# Residue replacements in a nanobody modelled against a bacterial FabA-like domain protein

The target is a FabA-like domain protein from Bacteroidales, and the binder is a nanobody; residues are numbered sequentially along each chain shown.

Target sequence: MTNYDIKSLIPQREPILLVDALVGVEGDMARTQLTVRRDNSFVGDDGLLAEPGLIEHIAQSASAFAGYKAVEAGASEPPVGYIGEVKKFRCFRCPRVGEELQTTVTFGPEVGGVSLLTGETCVGEETLACTQMKIYVAEGSLL

Starting nanobody sequence: QVQLQESGGGLVQAGGSLRLSCAASGNIFSLGSMGWYRQAPGKEREFVAAIFIAGDTLYADSVKGRFTISRDNAKNTVYLQMNSLKPEDTAVYYCASTFSPYWGQGTQVTVSS

Backbone model:
Amino acid sequence: MTNYDIKSLIPQREPILLVDALVGVEGDMARTQLTVRRDNSFVGDDGLLAEPGLIEHIAQSASAFAGYKAVEAGASEPPVGYIGEVKKFRCFRCPRVGEELQTTVTFGPEVGGVSLLTGETCVGEETLACTQMKIYVAEGSLL
Amino acid sequence: QVQLQESGGGLVQAGGSLRLSCAASGNIFSLGSMGWYRQAPGKEREFVAAIFIAGDTLYADSVKGRFTISRDNAKNTVYLQMNSLKPEDTAVYYCASTFSPYWGQGTQVTVSS
């Protein structure tokens, strides 16, 4: 179980900070938490975190895991990786203000500087969204 | 070594315009979510603008209507068009992507009255 301050792991800040904590890490998998707030980006008048916000939340969760790995490795020159594309995004419902999101991100093996990340966002046992993301990474960055 | 490079800063009179660029070195990287931040002397770094994976944009209230963020994926570059500049916009401007947790040197913008 890790308890790092999320702001030490990723560069995003309010209002575009869409992860509250990195709550767990196991191997190539990490879990994050976000309680949806009215003032979060992509929360509209309907009180829902829209699909682009869910995609960004999952991307920031992956970034937090990458940041955690860099801090744990004591890296003096952090890797630079970019999300290349979102693949197979499915949203079963958008979360509402007040709901607590638990998101799991898993990094697949790196092949030729590319890793395929999978992400799943839940509220309790209910799956709200899932996706794949193609991550371009510098040599040795995330592995 | 791949890195993000900010450029386009300079000295400009109030009411003027500048365009900042954030480019990734290398041929194979595409930019994902991107944000611009700024830090004035003696102040904390603050959010300016972001462009998200889906193409949606968000701006700090202090720059809405004056600044425009855009992306050119063919050039691996994100731009911040800064119009109607005010002395209060004077700061070092930094860009960051979702997977770039470290800050570069930034680019200085100075707006004279």
């Amino acid at each position: 179980m890790t308890n790092y301050d999320i702001k030490s792991l990723i560069p995003q800040r309010e209002p575009i900070l869409l992860v509250d904590a990195l709550v767990g890490v196991e191997g190539d998998m990490a879990r994050t938490q976000l309680t949806v707030r009215r003032d979060n980006s992509f929360v509209g008048d309907d009180g829902l975190l829209a699909e682009p916000g869910l995609i960004e939340h999952i991307a920031q969760s992956a970034s937090a895991f990458a940041g955690y790995k860099a801090v744990e490795a004591g890296a003096s020159e952090p890797p630079v990786g970019y999300i290349g594309e979102v693949k197979k995004f499915r949203c079963f419902r958008c979360p509402r203000v007040g709901e607590e999101l638990q998101t799991t991100v898993t990094f697949g093996p790196e092949v030729g500087g590319v890793s395929l990340l999978t992400g799943e966002t839940c509220v309790g046992e209910e799956t709200l969204a899932c996706t794949q993301m193609k991550i371009y990474v510098a040599e040795g960055s995330l592995l | 070594q791949v890195q993000l490079q900010e450029s386009g800063g300079g000295l400009v009179q109030a009411g003027g315009s500048l365009r900042l660029s954030c480019a990734a070195s290398g041929n194979i990287f595409s930019l994902g979510s991107m944000g611009w931040y700024r830090q004035a002397p003696g102040k904390e770094r603050e959010f300016v603008a972001a462009i998200f994976i889906a193409g949606d944009t968000l701006y700090a209230d202090s720059v809405k209507g004056r600044f425009t963020i855009s992306r050119d994926n063919a050039k691996n570059t994100v731009y911040l068009q800064m119009n109607s500049l005010k002395p209060e916009d004077t700061a070092v401007y930094y860009c960051a992507s979702t997977f770039s947790p470290y800050w570069g040197q930034g680019t200085q913008v100075t707006v004279s009255s």

None of the nanobodies described here has been made or tested: structures and binding effects alike are computed predictions.

1. The first design carries two replacements in CDR2, p.Phe52Leu and p.Leu58Lys, with the starting nanobody as the template. In the template, Phe52 lies against Ile16, Phe42 and Glu56 of the target, while Leu58 covers target Pro15 and Ile16. The pair is expected neither to help nor to hurt, so the template is unchanged. Leu52 keeps only the contact with Phe42, whereas Lys58 gives up Pro15 but reaches Ser41 and Phe42 and stays on Ile16. The smaller, non-aromatic leucine probably covers less of the target, but with both changes made together their separate effects cannot be told apart.

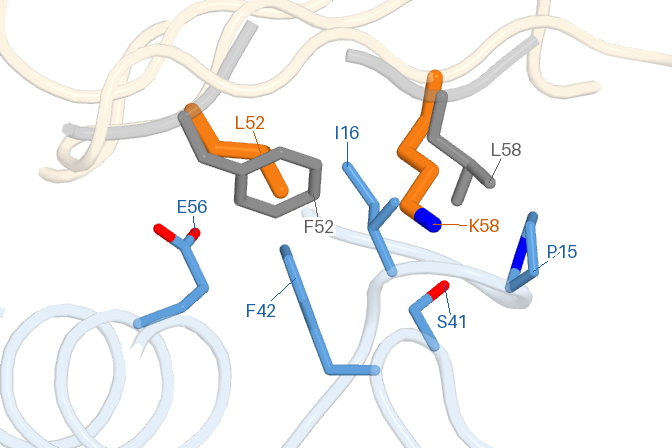
Close-up of p.Phe52Leu and p.Leu58Lys, with the old side chains in gray, the new ones in orange and target residues Pro15, Ile16, Ser41, Phe42 and Glu56 in blue. Throughout, dashed lines are the polar contacts of just the one model drawn; the description keeps to bonds found in a majority of the models.

2. The next design combines p.Ile53Thr in CDR2 with p.Phe99Leu in CDR3. Ile53 only grazes target Ile55 and Val86. Phe99 is far more engaged: it touches Ala62, Ser63, Gly81, Tyr82, Ile83 and Ile135 of the target, and its backbone hydrogen-bonds to the backbone of Gly81. Predicted binding is about level with that of the template, which is kept. Thr53 has no lasting contact, and Leu99 touches just Ala59, Tyr82 and Gly84, without the backbone bond. The nanobody also settles differently on the target, bringing its Val2 and Ile28 to Ile83 and its Leu31 to Val86. These new nonpolar contacts may make up for those lost at position 99.

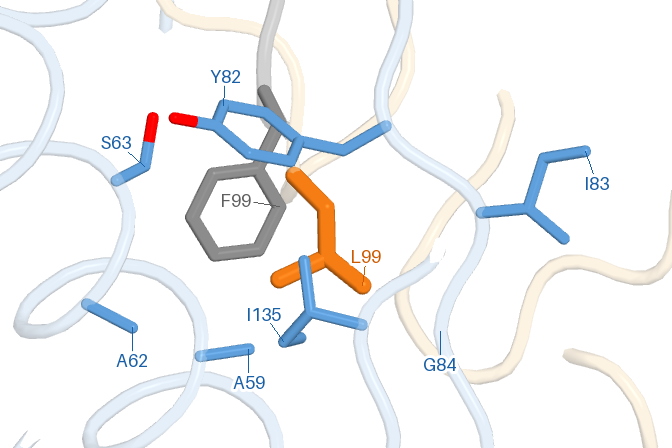
Close-up of p.Phe99Leu, with target residues Ala59, Ala62, Ser63, Tyr82, Ile83, Gly84 and Ile135.

3. This design has the single replacement p.Leu58Lys in CDR2, again on the starting nanobody, where Leu58 rests on target Pro15 and Ile16. It is predicted to bind more tightly than the template and becomes the new template. Lys58 touches Ile16, Ser41 and Phe42, and its side chain hydrogen-bonds to the backbone of Ser41. Elsewhere, the binder's Tyr37 gains target Gln12, while its Asp56 loses Phe42. A likely reason is that lysine offers both a carbon chain for the nonpolar residues and a polar end for the Ser41 backbone.

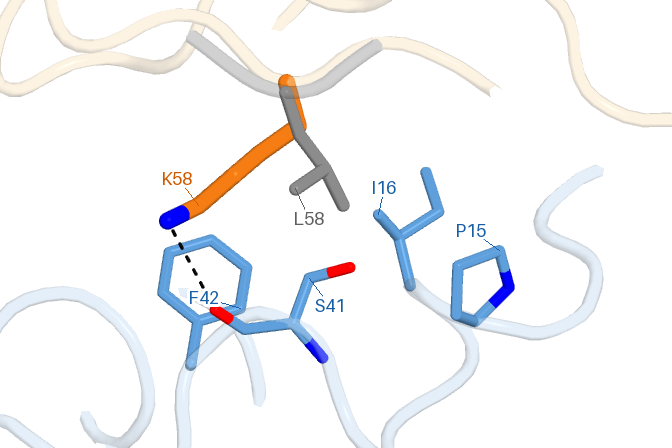
Close-up of p.Leu58Lys, with target residues Pro15, Ile16, Ser41 and Phe42.

4. Two replacements follow on the Lys58 template: p.Phe29Tyr in CDR1 and p.Thr98Val in CDR3. Phe29 sits against target Tyr136; Thr98 touches Ala59 and hydrogen-bonds through its backbone to Ser63. No real change in binding is predicted, and the template stays in place. Tyr29 keeps the Tyr136 contact. Val98 touches Ala59, Gln60 and Ile83, with backbone hydrogen bonds to Gln12 and Ser63. The contact list grows without a matching gain, and the contacts do not show why.

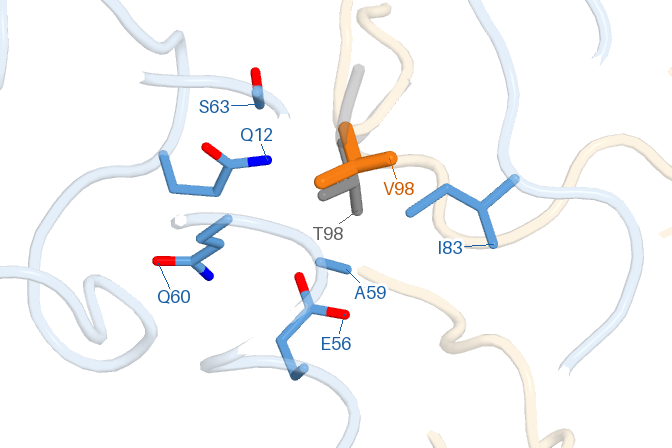
Close-up of p.Thr98Val, with target residues Gln12, Glu56, Ala59, Gln60, Ser63 and Ile83.

5. Here p.Ala54Ser in CDR2 is paired with p.Thr98Asp in CDR3. Ala54 has no steady contact with the target in the template, and Thr98 has the Ala59 contact and the backbone bond to Ser63 already described. The double replacement is expected to help, and it is carried forward as the template. Ser54 now meets target Pro52. Asp98 keeps the backbone hydrogen bond to Ser63 and touches Ile83, although its negative charge lies close to that of target Glu56. The binder's Asp56 regains Phe42, while Lys58 loses its hydrogen bond to Ser41. Like charges normally repel, so the contacts do not readily explain the gain, nor can it be assigned to either replacement.

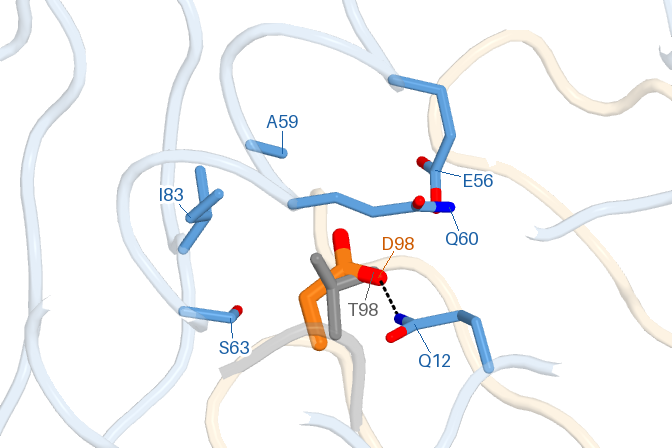
Close-up of p.Thr98Asp, with target residues Gln12, Glu56, Ala59, Gln60, Ser63 and Ile83.

6. The replacements in this design are p.Ile28Val in CDR1 and p.Phe99Ile in CDR3. Ile28 touches target Tyr82, and Phe99 reaches Ala62, Ser63, Gly81, Tyr82, Ile83, Phe107 and Ile135. Binding is predicted to be roughly equal to the template's, which is retained. Val28 still meets Tyr82; Ile99 holds on to Ser63, Gly81, Ile83 and Ile135 but loses the other three. Isoleucine is smaller than phenylalanine yet still nonpolar, which may be why fewer contacts bring no clear penalty.

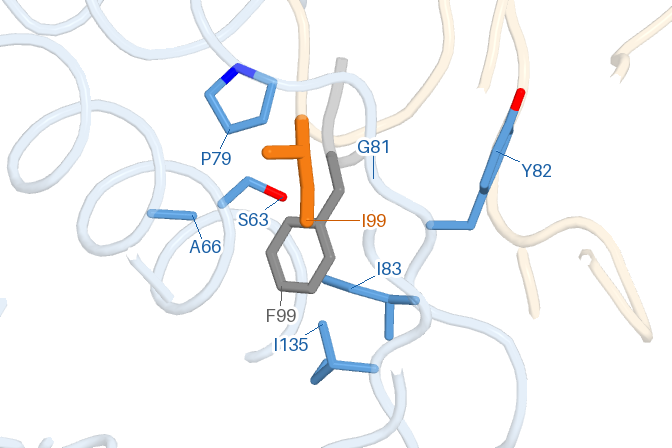
Close-up of p.Phe99Ile, with target residues Ser63, Ala66, Pro79, Gly81, Tyr82, Ile83 and Ile135.

7. Position 28 of CDR1 is changed alone in p.Ile28Met, starting from an isoleucine that touches target Tyr82. The effect on binding is expected to be negligible, and the template does not change. Met28 keeps Tyr82 and adds Tyr136. One nonpolar side chain has been exchanged for another, so a similar result is unsurprising, even with an extra contact.

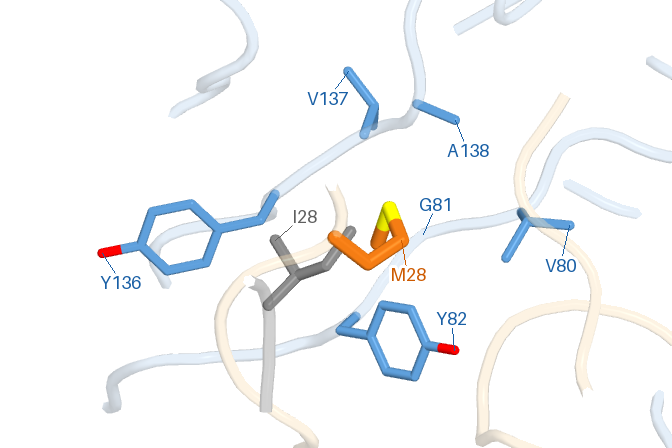
Close-up of p.Ile28Met, the old binder laid onto the new pose, with target residues Val80, Gly81, Tyr82, Tyr136, Val137 and Ala138.

8. In CDR3, p.Ser100Arg replaces a small serine that comes only marginally near target Pro11. The design is predicted to bind more weakly than the template and is not carried forward. Arg100 lies against target Pro79 and makes no other steady contact. A plausible reason is that a large, charged side chain gains little from a nonpolar proline.

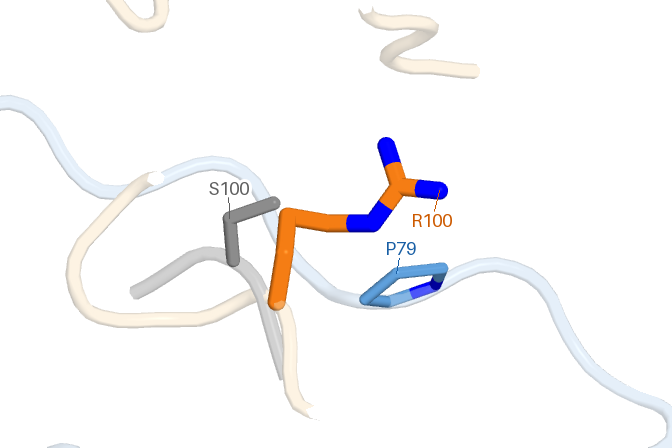
Close-up of p.Ser100Arg, with target residue Pro79.

9. The replacement p.Asp98Gly removes the side chain at this CDR3 position. In the template, Asp98 touches target Ile83, hydrogen-bonds through its backbone to Ser63 and places its charge near Glu56. The change is expected to hurt, so Asp98 remains in the template. Gly98 keeps the backbone bond to Ser63 but not the Ile83 contact, and the binder's Tyr37 lets go of Arg13. Losing the side chain's contact probably costs more than is gained by removing a like charge from beside Glu56.

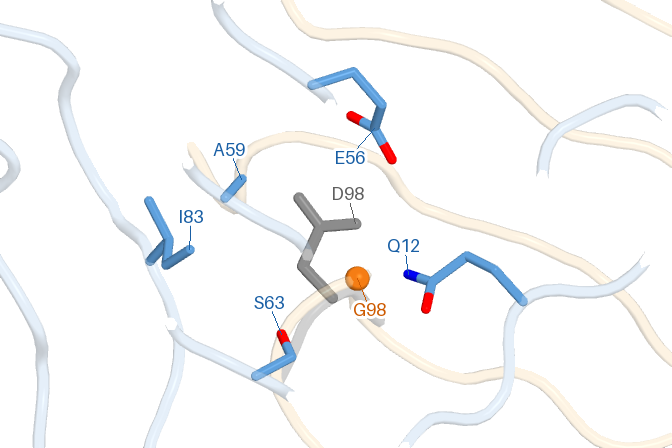
Close-up of p.Asp98Gly, with target residues Gln12, Glu56, Ala59, Ser63 and Ile83.

10. Neighboring CDR3 residues change together in p.Phe99Met and p.Ser100Met. Phe99 covers target Ala62, Ser63, Gly81, Tyr82, Ile83, Phe107 and Ile135, while Ser100 has only a marginal approach to Pro11. This design is predicted to bind more tightly, and it takes over as the template. Met99 touches Ala62, Ala66, Gly81, Tyr82, Ile83 and Phe107, and its backbone hydrogen-bonds to Ser63, a bond that Asp98 gives up. Met100 meets Tyr82, and the binder's Pro101 gains Gly67. Two flexible, nonpolar side chains probably suit this largely nonpolar surface, though their contributions are not separated.

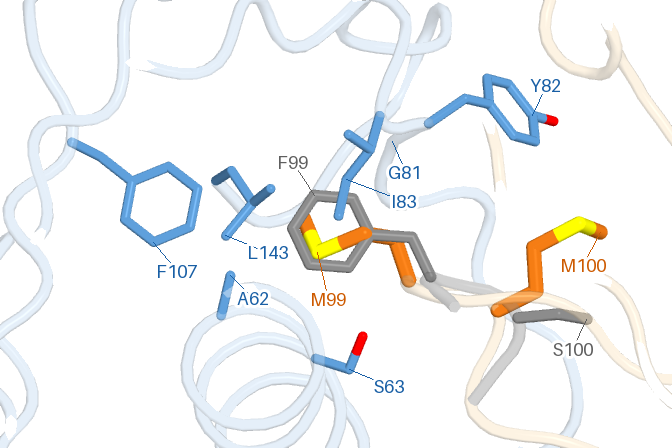
Close-up of p.Phe99Met and p.Ser100Met, with target residues Ala62, Ser63, Gly81, Tyr82, Ile83, Phe107 and Leu143.

11. The next replacement, p.Met34Val, is in CDR1, at a residue with no steady target contact. It is expected to make little difference, and the template is kept. Val34 has no steady contact either. Small shifts occur elsewhere: the binder's Ser30 gains target Gly84, and Met99 loses Gly81. With one nonpolar residue replacing another away from the target, a neutral result is reasonable.

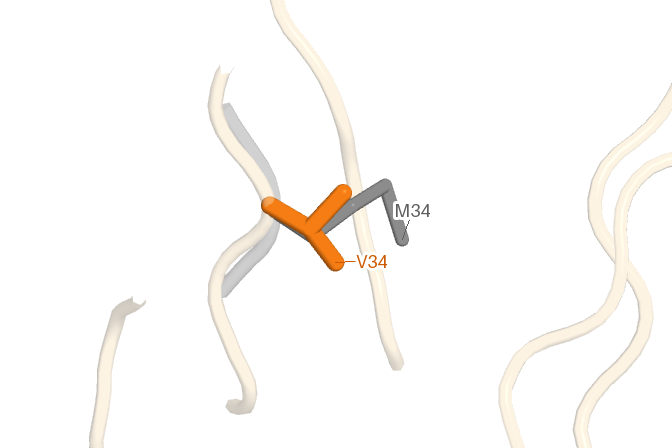
Close-up of p.Met34Val, with no target residue close enough to be drawn.

12. Near the end of CDR3, p.Tyr102Asp replaces an aromatic residue that lies against target Glu77 and Pro78. Weaker binding than the template's is predicted, and Tyr102 is retained. Asp102 approaches Glu77 only marginally and loses Pro78. Met99 gains Ser63 and Ile135, but Pro101 loses Gly67. The likely cost is an aromatic surface exchanged for a negative charge near a glutamate.

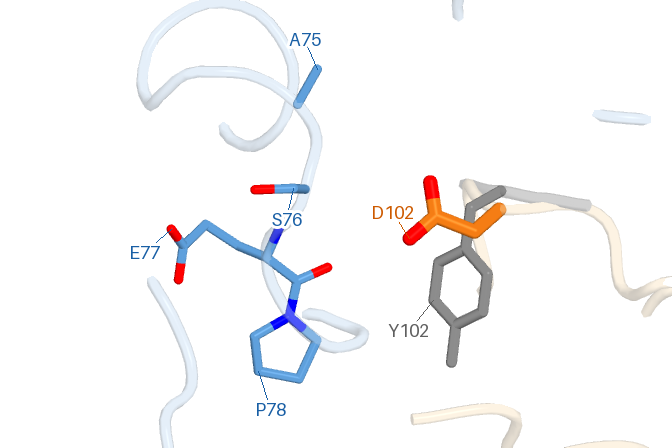
Close-up of p.Tyr102Asp, with target residues Ala75, Ser76, Glu77 and Pro78.

13. In CDR1, p.Ser30Ile puts a larger, nonpolar side chain where serine comes only marginally near target Gly84. The replacement is expected to hurt, leaving the template as it was. Ile30 does lie against target Tyr82, and Met99 gains Ser63, while the binder's Tyr102 loses Glu77. On contacts alone the new isoleucine looks favorable, so they do not explain the loss.

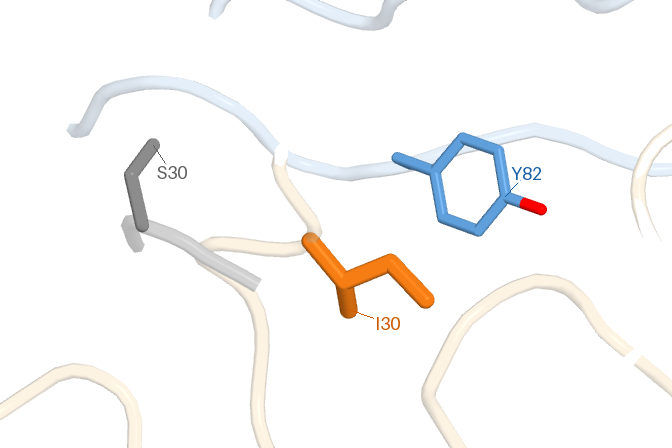
Close-up of p.Ser30Ile, the old binder laid onto the new pose, with target residue Tyr82.

14. The CDR2 replacement p.Phe52Tyr adds a single hydroxyl group to a ring that touches target Ile16, Phe42 and Glu56. Binding is predicted to be far weaker, and Phe52 stays in the template. Tyr52 touches the same three residues, so the contacts do not account for so large a drop. One possibility is that the added polar group is poorly tolerated beside Ile16 and Phe42.

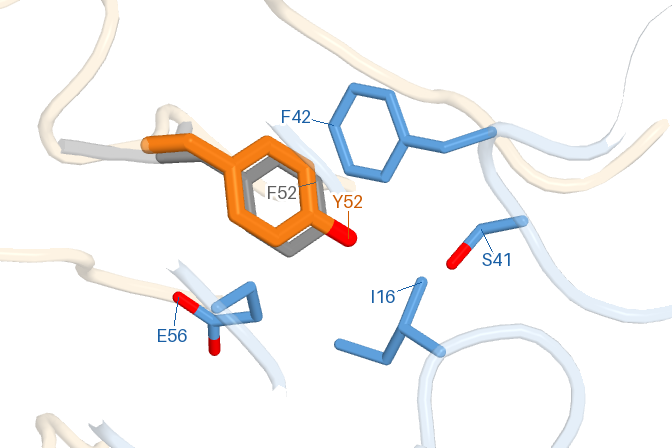
Close-up of p.Phe52Tyr, with target residues Ile16, Ser41, Phe42 and Glu56.

15. At position 98 of CDR3, p.Asp98Gln exchanges a charged side chain for a neutral, slightly longer one. Asp98 in the current template hydrogen-bonds to target Gln12 and touches Ile83, with its charge still close to Glu56. The replacement is expected to hurt badly, and the template stands. Gln98 hydrogen-bonds to Glu56, and through its backbone to Gln12 and Ser63; it touches Ala59 but loses Ile83. Around it, Val2 gains Val80, Asp56 exchanges Phe42 for Pro52, and Lys58 hydrogen-bonds to the Ser41 backbone, while Met99 loses Ala62 and its backbone bond to Ser63. With bonds both gained and lost, the contacts give no clear reason for the size of the effect.

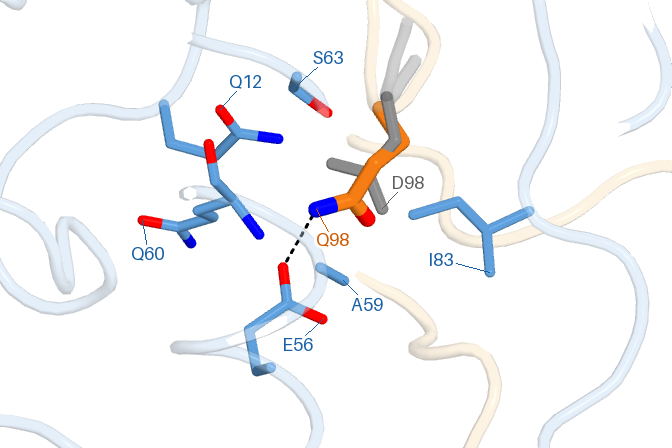
Close-up of p.Asp98Gln, with target residues Gln12, Glu56, Ala59, Gln60, Ser63 and Ile83.

The best design overall is the one from paragraph 10. It carries Ser54, Lys58, Asp98, Met99 and Met100, and is predicted to bind much more tightly than the starting nanobody.

Final nanobody sequence: QVQLQESGGGLVQAGGSLRLSCAASGNIFSLGSMGWYRQAPGKEREFVAAIFISGDTKYADSVKGRFTISRDNAKNTVYLQMNSLKPEDTAVYYCASDMMPYWGQGTQVTVSS

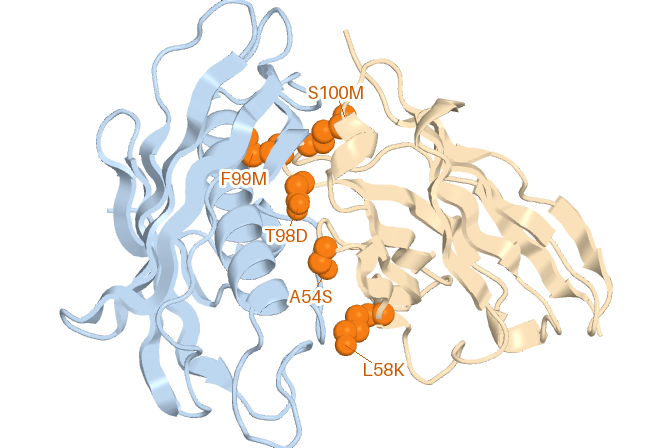
The whole final complex, with the target in pale blue, the binder in pale orange and the side chains that differ from the start as orange spheres.

The predictions favor a binder that meets this target with a mostly nonpolar surface and a few well-placed polar groups. In CDR2, position 52 calls for phenylalanine against Ile16 and Phe42; tyrosine is strongly disfavored there, and leucine brought no gain even alongside Lys58. Position 58 favors lysine over leucine, next to Ile16, Ser41 and Phe42.

In CDR3, aspartate at position 98 is preferred to glycine or glutamine despite its closeness to Glu56. Its advantage over threonine is less certain, because Ser54 arrived with it. Positions 99 and 100 face the region around Tyr82 and favor methionine as a pair; leucine or isoleucine at 99, each tested with a second change, gave no gain, and arginine at 100 is disfavored. Position 102 needs an aromatic residue for Glu77 and Pro78, not an acidic one.

In CDR1, serine is preferred to isoleucine at position 30, while positions 28 and 34 appear to tolerate similar nonpolar residues. Framework residues Tyr37, Phe47 and Trp103 also contact the target, around Pro11 to Ile16, but were never varied, so keeping them is the cautious choice. The general warning is that added contacts alone do not ensure tighter predicted binding.